# A nanobody on a TNase-like domain, one substitution at a time

Target, a TNase-like domain-containing protein from Cyanobacteriota: MGRWLWVGLMVVVLGWGGPAMAAPPLLQFFDGDNFALLQNGIKTKVTLACVGTPTLEAPGGRQARRALREALWGKPLSLRVLAKDAYGRLVAEVFAEENINRALVTQGIAHVDEPFRRECAAYFPP

Starting binder, a nanobody (single-domain antibody): DVQLVESGGGLVQPGGSLRLSCAASESTFSGYSMAWYRQGPGEQRELVAVIRKNGDTFYADSVKGRFTISRDNAKNMVYLLMSNLRPEDTAVYYCNRGGGNPWGQGTQVTVSS

The predicted pose of the binder on its target:
Amino acid sequence: MGRWLWVGLMVVVLGWGGPAMAAPPLLQFFDGDNFALLQNGIKTKVTLACVGTPTLEAPGGRQARRALREALWGKPLSLRVLAKDAYGRLVAEVFAEENINRALVTQGIAHVDEPFRRECAAYFPP
Amino acid sequence: DVQLVESGGGLVQPGGSLRLSCAASESTFSGYSMAWYRQGPGEQRELVAVIRKNGDTFYADSVKGRFTISRDNAKNMVYLLMSNLRPEDTAVYYCNRGGGNPWGQGTQVTVSS
Repeated sequence: MGRWLWVGLMVVVLGWGGPAMAAPPLLQFFDGDNFALLQNGIKTKVTLACVGTPTLEAPGGRQARRALREALWGKPLSLRVLAKDAYGRLVAEVFAEENINRALVTQGIAHVDEPFRRECAAYFPP
Repeated sequence: DVQLVESGGGLVQPGGSLRLSCAASESTFSGYSMAWYRQGPGEQRELVAVIRKNGDTFYADSVKGRFTISRDNAKNMVYLLMSNLRPEDTAVYYCNRGGGNPWGQGTQVTVSS
């Protein structure tokens, strides 16, 4: 087995930006469209771009948080960052085998963030 | 049902300030970005400012540095503090969560000498 084949078996993991054997990030879920990555001692907050979910206390809020956790848990993640807020939170599209932002809308868990529809049109056509 | 009530408009001189308020039901407000739009005479409705549920704000270039959007999640209220008002800010101002009917009646802001 060549060295590349060992790295190739880890290519799915290396698509996560590390040299071989980088630890996956820990995830903390706040609600249906907000979570955090803990990686290398740094906590990075992520908000799903172009969508929203009920607040945790509202009807459907805990269901939305569960749906996000189940969509991301145990899967390779990648982010396409659209913006960064003044507090360092990433506004991103989140991919876990599929586009999760879009999947949550299709499932009826999330709604399109309508004031940003023009900025989001490429990802949420009419 | 979506219920939104705008208030706080009025007549003000150039350079003056106004604070607009928007009252919403919990079901309208919770989990949504809230936005202010405005429509001048004979013009299309335009986006002025947005605030996401987590407090992130976005402004049209024409109002950056002069207007401040805020929200009070406990009271289901959205506000627009307008400072250094100009005649071109004259419009009916609407609060909405975007894209949806019905729109409220809005609140008139008139900036005139």

Residue numbers simply count along each chain as shown, not by an antibody numbering scheme. TNase-like domains are related to staphylococcal nuclease, an enzyme that cuts DNA and RNA.

Where does the nanobody sit? The modelled site on the target combines strand residues, among them Asp31, Asn34, Leu48, Asp85 and Arg89, with loop residues such as Asp33, Thr53, Thr55, Tyr87, His111, Asp113, Pro115 and Phe116. It is rich in acidic groups, with one prominent arginine and a greasy patch at Pro115 and Phe116.

How does the starting binder use it? Its first two variable loops, CDR1 and CDR2, do most of the work. In CDR2, binder Arg52 forms a salt bridge with target Asp113, binder Lys53 pairs with Asp31 and Asp33, and binder Asp56 pairs with Arg89 although it also lies near the like-charged Asp85. Binder Val50 and Phe58 cover Phe116. In CDR1, Ser30, Gly31, Tyr32 and Ser33 reach Thr55, His111 and Asp113.

Structures and outcomes here are all computed; no laboratory measurement of affinity supports them. Each mutant is compared with the running best, meaning the best design so far, which at first is the starting binder.

## 1. Y32H

Problem: Tyr32 lies in CDR1, facing target His111. What happens when histidine takes its place?

Solution: The substitution Y32H leaves predicted affinity about the same, so the running best stays as it is. Tyr32 stacks against target His111; His32 does too, and adds a hydrogen bond to it. Probably the two are interchangeable because each offers an aromatic ring.

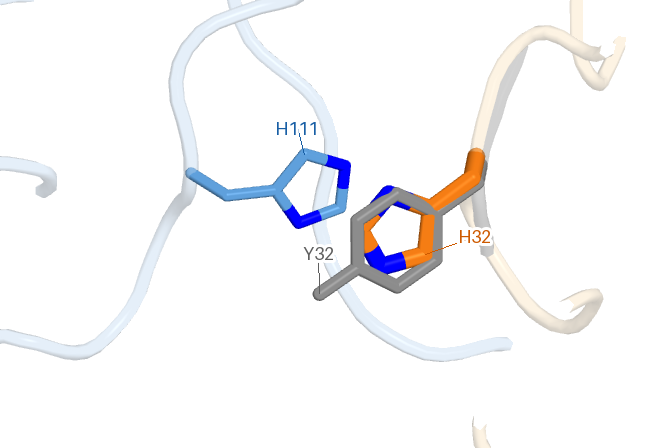
Close-up of Y32H, with the old side chain in gray, the new one in orange and target His111 in blue. In every panel, a dashed line is a polar contact in that particular model; the description keeps to bonds found in a majority of the models.

## 2. G31V

Problem: Gly31, next door in CDR1, has no side chain. Can the loop take a valine here?

Solution: The mutant is predicted to bind far worse, and G31V is dropped. Gly31 makes a hydrogen bond to target His111 through its backbone. With Val31 the model finds no reliable placement, so there are no new contacts to read. The added bulk is a likely cause.

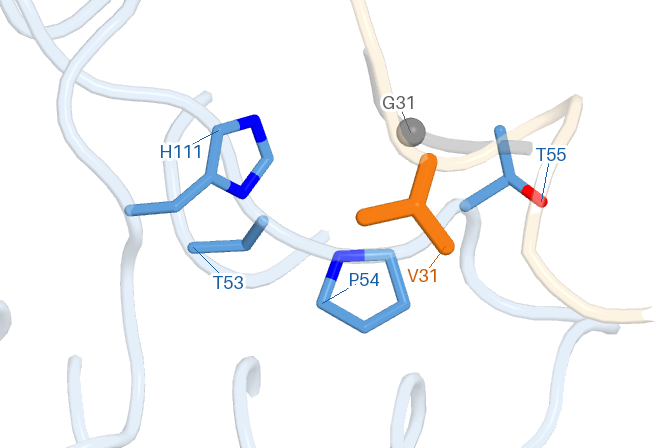
Close-up of G31V, with target Thr53, Pro54, Thr55 and His111.

## 3. G31L

Problem: What if the same glycine becomes leucine, which is larger and more flexible than valine?

Solution: G31L comes out far behind in the prediction, and the running best is kept. Again the backbone hydrogen bond from Gly31 to target His111 is the contact at stake, and again the mutant has no dependable modelled pose. Size is the suspect here too.

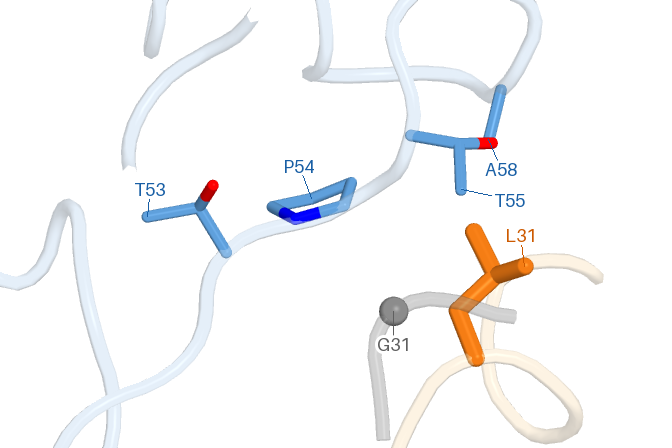
Close-up of G31L, with target Thr53, Pro54, Thr55 and Ala58.

## 4. R97K

Problem: Arg97 belongs to CDR3, the third variable loop, at the edge of the interface. Does it matter if lysine replaces it?

Solution: Predicted affinity is essentially unchanged, and R97K is not carried forward. Arg97 only grazes target Glu114 and Pro115, and Lys97 only grazes Pro115. Elsewhere, binder Lys53 loses its side-chain hydrogen bond to target Thr53. The swap keeps the positive charge at a position with little contact, which may be why so little changes.

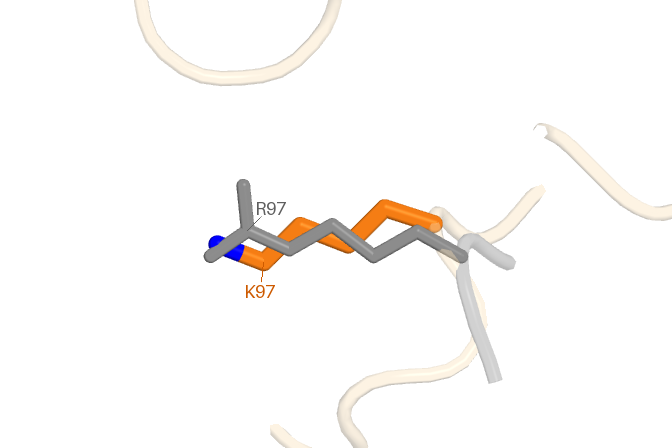
Close-up of R97K, where no target residue is close enough to be drawn.

## 5. S30Y

Problem: Ser30 is a small polar residue in CDR1, near target Thr55. What does a large aromatic side chain do there?

Solution: S30Y has a neutral predicted effect, and the starting binder remains the running best. Ser30 has a hydrogen bond to target Thr55. Tyr30 gives that up and rests on target Ala58 instead. One contact seems to make up for the other.

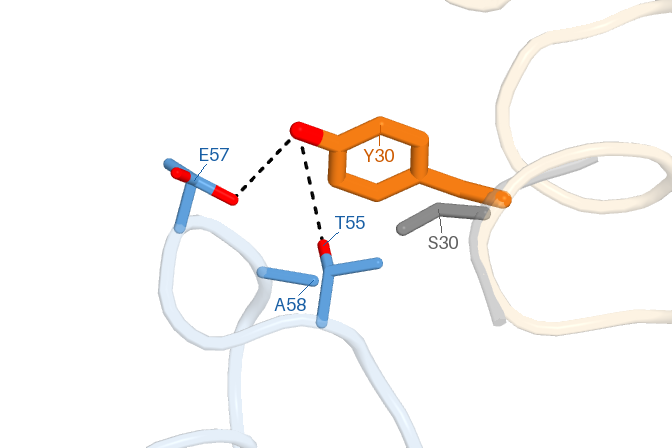
Close-up of S30Y, with target Thr55, Glu57 and Ala58.

## 6. Y32T

Problem: Back at position 32, what if tyrosine becomes threonine, which is small and has no ring?

Solution: The predicted effect is strongly negative, so Y32T is set aside. The stacking of Tyr32 on target His111 has no visible successor, because the model cannot place this mutant with any confidence. Losing the aromatic ring is a plausible reason.

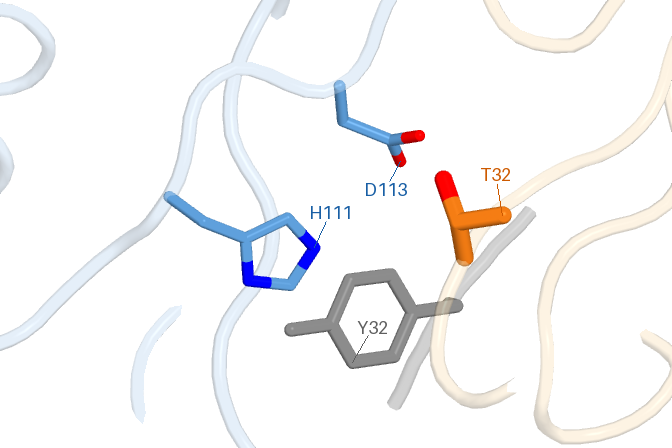
Close-up of Y32T, with target His111 and Asp113.

## 7. F58W

Problem: Phe58 sits in CDR2 against target Phe116. Would tryptophan, a bigger aromatic, serve as well?

Solution: This mutant is predicted to bind worse, and F58W is not kept. Phe58 covers target Phe116, ring to ring. Trp58 remains aromatic, yet the modelled pose is no longer trustworthy. The space may suit phenylalanine's size better than tryptophan's.

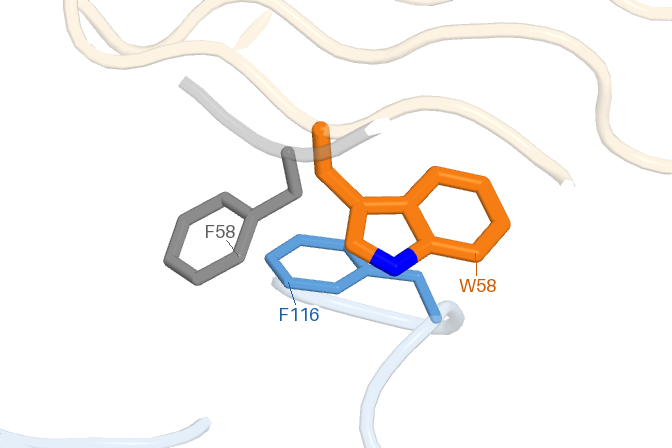
Close-up of F58W, with target Phe116.

## 8. Y32N

Problem: Asparagine is polar and can form hydrogen bonds, but has no ring. Can it stand in for Tyr32?

Solution: Y32N falls far behind in the prediction, and the running best does not change. Tyr32's contact with target His111 is the one at risk, and the mutant yields no reliable pose to show what Asn32 does. As with threonine, the missing ring is the likeliest explanation.

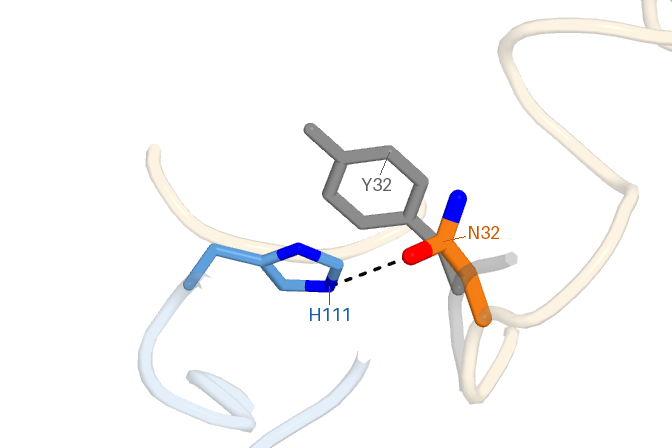
Close-up of Y32N, with target His111.

## 9. N54K

Problem: Asn54, in CDR2, lies beside target Arg89, with target Asp31 not far off. What does a lysine do here?

Solution: The mutant comes out ahead in the prediction, and N54K is carried forward into a new running best. Asn54 rests against target Arg89, and so does Lys54, while binder Lys53 loses its side-chain hydrogen bond to target Thr53. These contacts do not account for the gain. A positive charge may simply suit this acidic neighbourhood.

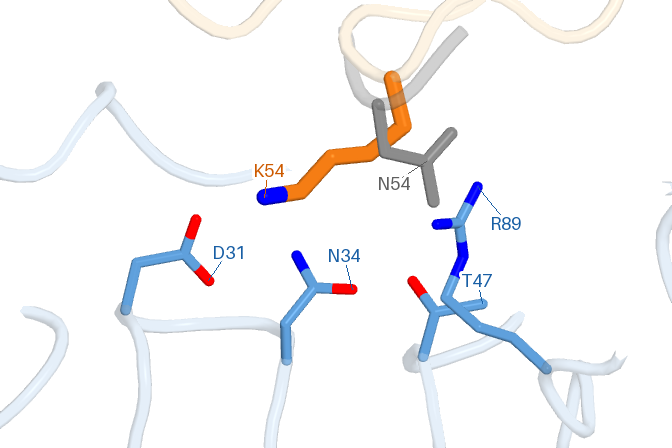
Close-up of N54K, with target Asp31, Asn34, Thr47 and Arg89.

## 10. G31P

Problem: The running best now carries Lys54. Does Gly31 accept proline, a compact but rigid residue?

Solution: Predicted affinity is far lower, and G31P is rejected. The backbone hydrogen bond from Gly31 to target His111 is what the model had before; afterwards it has no pose worth reading. Like valine and leucine, proline adds bulk where glycine has none, and that may be enough to upset the fit.

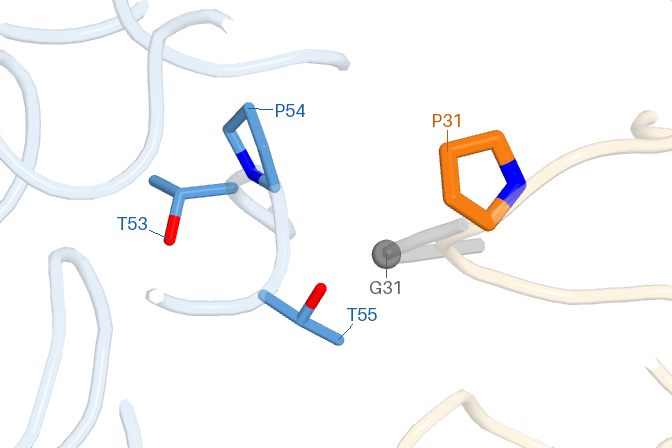
Close-up of G31P, with target Thr53, Pro54 and Thr55.

## 11. S33N with T57S

Problem: Two substitutions arrive together, S33N in CDR1 and T57S in CDR2. How does the pair fare?

Solution: The double mutant is predicted to bind far worse, and neither change is kept. Ser33 has a hydrogen bond to target Asp113 and touches Pro115; Thr57 shares a backbone-to-backbone hydrogen bond with target Arg3. No confident placement emerges for the mutant. Since the two came together, the loss cannot be pinned on either one.

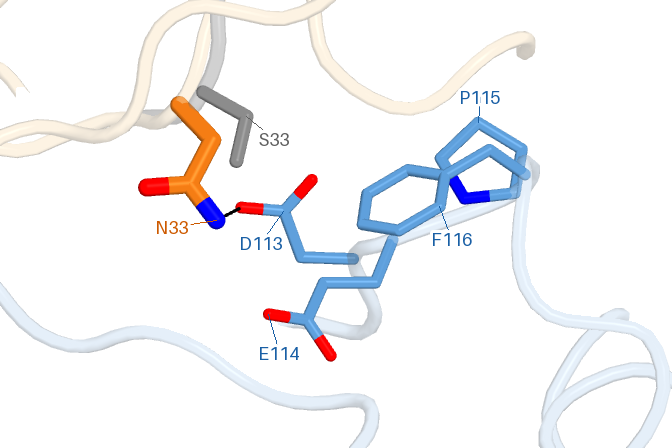
Close-up of S33N, with target Asp113, Glu114, Pro115 and Phe116.

## 12. G55K with G99K

Problem: Two glycines become lysines at once, G55K in CDR2 and G99K in CDR3. What do the added side chains bring?

Solution: The predicted effect is positive, and both substitutions join N54K in the running best. Gly55 hardly meets target Tyr87, whereas Lys55 lies against it. Gly99 is only marginally near target Glu114, whereas Lys99 makes a hydrogen bond to it through its backbone. Binder Lys54 also gains a backbone hydrogen bond to target Arg89. More positive charge near acidic residues may help, but the pair's shares cannot be separated.

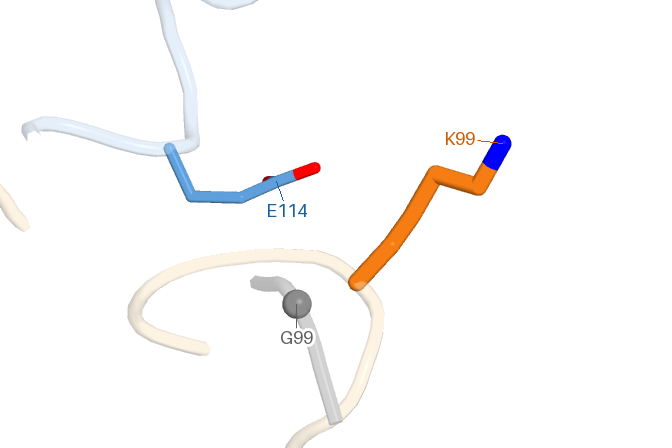
Close-up of G99K, with target Glu114.

## 13. G98K

Problem: Gly98 is the neighbour of Lys99 in CDR3. Is a lysine here useful too?

Solution: No: G98K comes out far behind in the prediction, and the running best stands. Gly98 has only slight contact with target Glu114 and Pro115, while Lys98 rests on Glu114. On paper that is more contact, with opposite charges close together, so the listed contacts do not explain the loss.

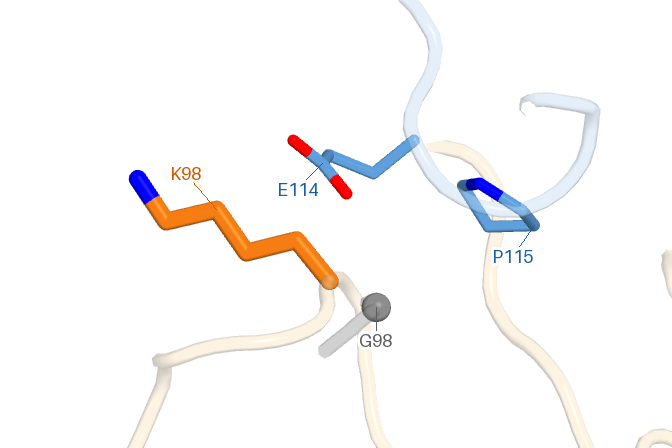
Close-up of G98K, with target Glu114 and Pro115.

## 14. S33N with R52Y

Problem: S33N returns, now joined by R52Y in CDR2. What becomes of this double mutant?

Solution: It is predicted to bind far worse, and both substitutions are dropped. Ser33 has its hydrogen bond to target Asp113 and its contact with Pro115. Arg52 does more: a salt bridge with Asp113, a side-chain hydrogen bond to the backbone of Leu48, and cover over Phe116. The mutant's pose is unreliable. Tyrosine cannot replace arginine's charge, which may contribute, but the pair cannot be untangled.

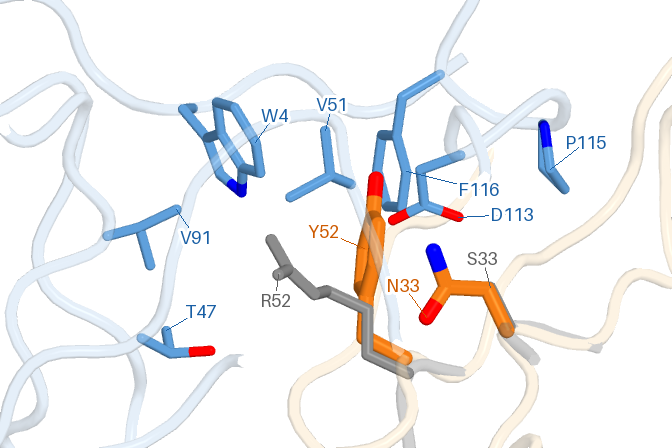
Close-up of R52Y and S33N, the variant laid onto the earlier design's pose, with target Trp4, Thr47, Val51, Val91, Asp113, Pro115 and Phe116.

## 15. F58E

Problem: Phe58 now touches both Trp4 and Phe116 of the target. What if a charged glutamate takes over?

Solution: The predicted effect is strongly negative, and F58E goes no further. Glu58 keeps no steady contact with the target, and the whole pose shifts. Binder Ser33 gains a backbone hydrogen bond to target Asp113 and Lys54 a salt bridge with Asp31, but Arg52 loses its hydrogen bond to the backbone of Leu48. A charged group is probably a poor partner for two aromatic rings.

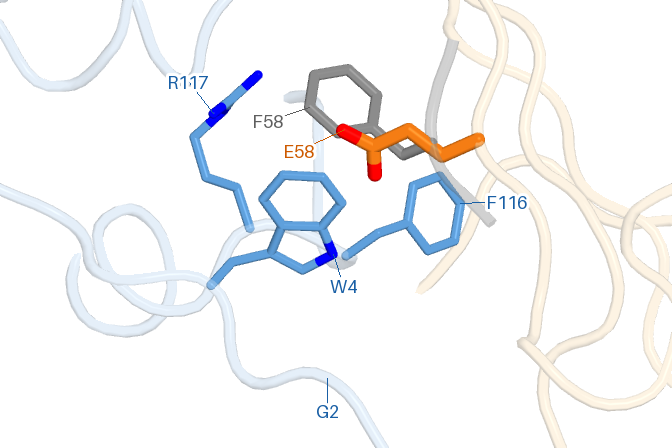
Close-up of F58E, with target Gly2, Trp4, Phe116 and Arg117.

## 16. F58G

Problem: What if position 58 is emptied instead, with glycine?

Solution: The mutant is predicted to bind worse, so Phe58 stays. Its contacts with target Trp4 and Phe116 vanish, and Gly58 only brushes target Gly2. Binder Asp56 picks up contact with Tyr87, evidently not enough to compensate in the prediction. Losing the aromatic side chain is the natural suspect.

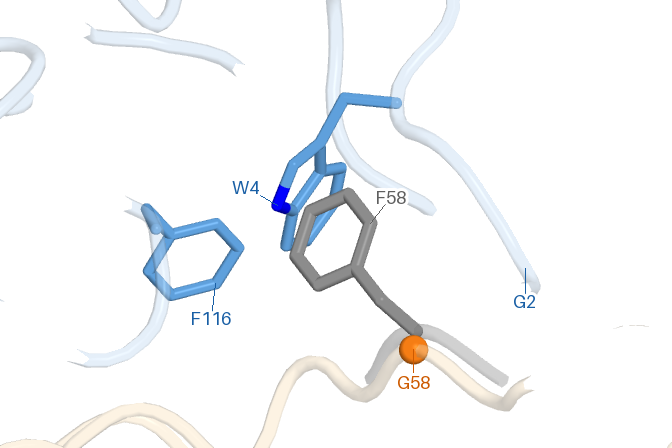
Close-up of F58G, with target Gly2, Trp4 and Phe116.

## 17. Y32L

Problem: Leucine is greasy and fairly large but not aromatic. Can it replace Tyr32?

Solution: Predicted affinity is far lower, and Y32L is discarded. Leu32 still lies against target His111, just as Tyr32 does, so contact alone does not tell the story. What differs is the ring, and its loss may be what counts.

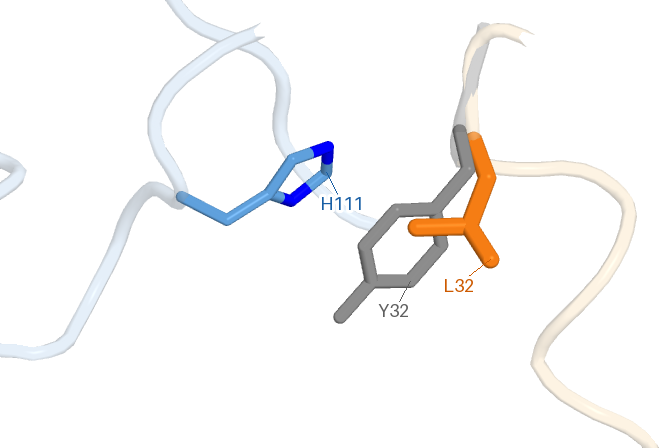
Close-up of Y32L, with target His111.

## 18. S30E

Problem: Position 30 comes up again, this time with an acidic residue. How does glutamate behave near target Thr55?

Solution: S30E ends far behind the running best in the prediction and is not adopted. Ser30's hydrogen bond to target Thr55 disappears, and Glu30 makes only marginal contact with that residue. The longer side chain may not fit the short gap that serine bridges.

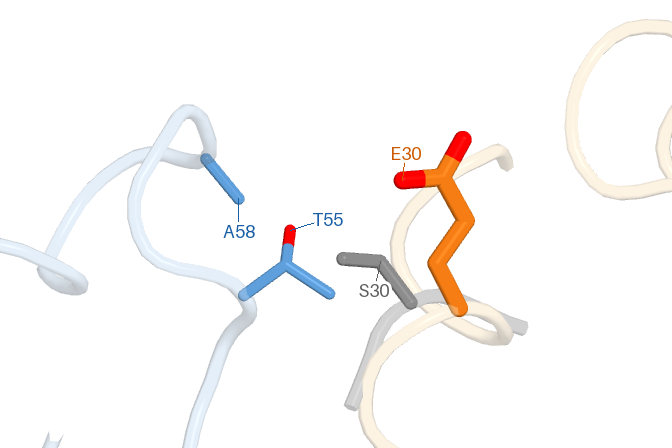
Close-up of S30E, with target Thr55 and Ala58.

## 19. S30D

Problem: Aspartate carries the same charge as glutamate on a shorter side chain. Does that matter at position 30?

Solution: The mutant is predicted to bind better, and S30D becomes part of the running best. Ser30 has one hydrogen bond to target Thr55; Asp30 bonds to both the side chain and the backbone of Thr55 and lies against it. Binder Asp56 also gains contact with Tyr87. The shorter acid probably has the right reach.

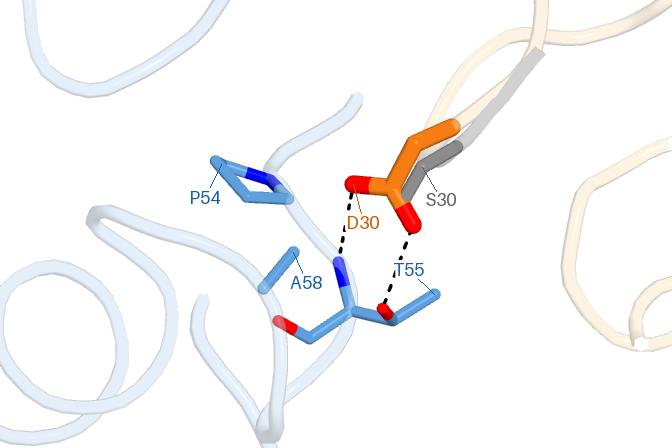
Close-up of S30D, with target Pro54, Thr55 and Ala58.

## The overall best design

Which design finishes first? It is the last running best, which carries S30D, N54K, G55K and G99K. It is predicted to bind far better than the starting binder, with a confidently modelled interface.

Final binder: DVQLVESGGGLVQPGGSLRLSCAASESTFDGYSMAWYRQGPGEQRELVAVIRKKKDTFYADSVKGRFTISRDNAKNMVYLLMSNLRPEDTAVYYCNRGKGNPWGQGTQVTVSS

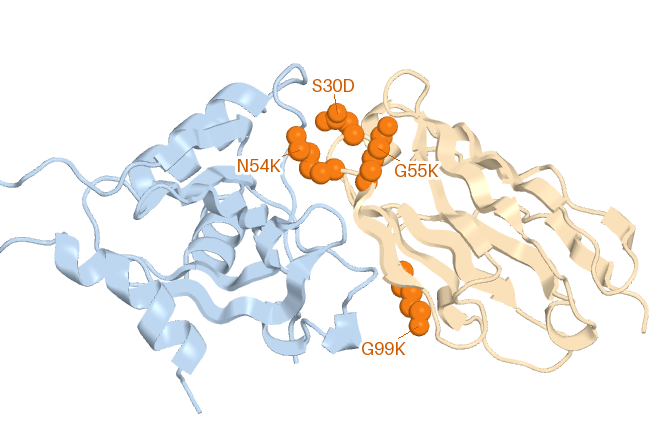
The whole final complex, with the target in pale blue, the binder in pale orange and the side chains that differ from the start as orange spheres.

## What this target wants from a binder

Which positions carry the interface? In the model, CDR1 and CDR2 hold most of it. Binder Arg52 and Lys53 answer the target's acids Asp113, Asp31 and Asp33, while Asp56 pairs with Arg89. Lys53 and Asp56 are never varied, and Arg52 changes only alongside S33N, so their importance is read from contacts rather than tested alone.

What kind of side chain does each tested position need? The predictions favor an aromatic ring at 32, where tyrosine and histidine are equivalent and threonine, asparagine and leucine all fail badly. At 58 they favor phenylalanine over tryptophan, glycine and, most clearly, glutamate. Position 30 favors a short acid: aspartate gains, tyrosine is neutral against the starting binder, and glutamate loses heavily. Lysine is favored at 54, and at 55 and 99 as a pair whose separate merits are unknown. Position 97 tolerates arginine or lysine.

What should be avoided? The predictions speak against any of the side chains tried at Gly31, and against lysine at Gly98, even though lysine belongs to the winning pair right beside it. Positive charge therefore helps only in certain places. Asparagine at 33 appears in two failed pairs, which is a reason for caution but not proof against it.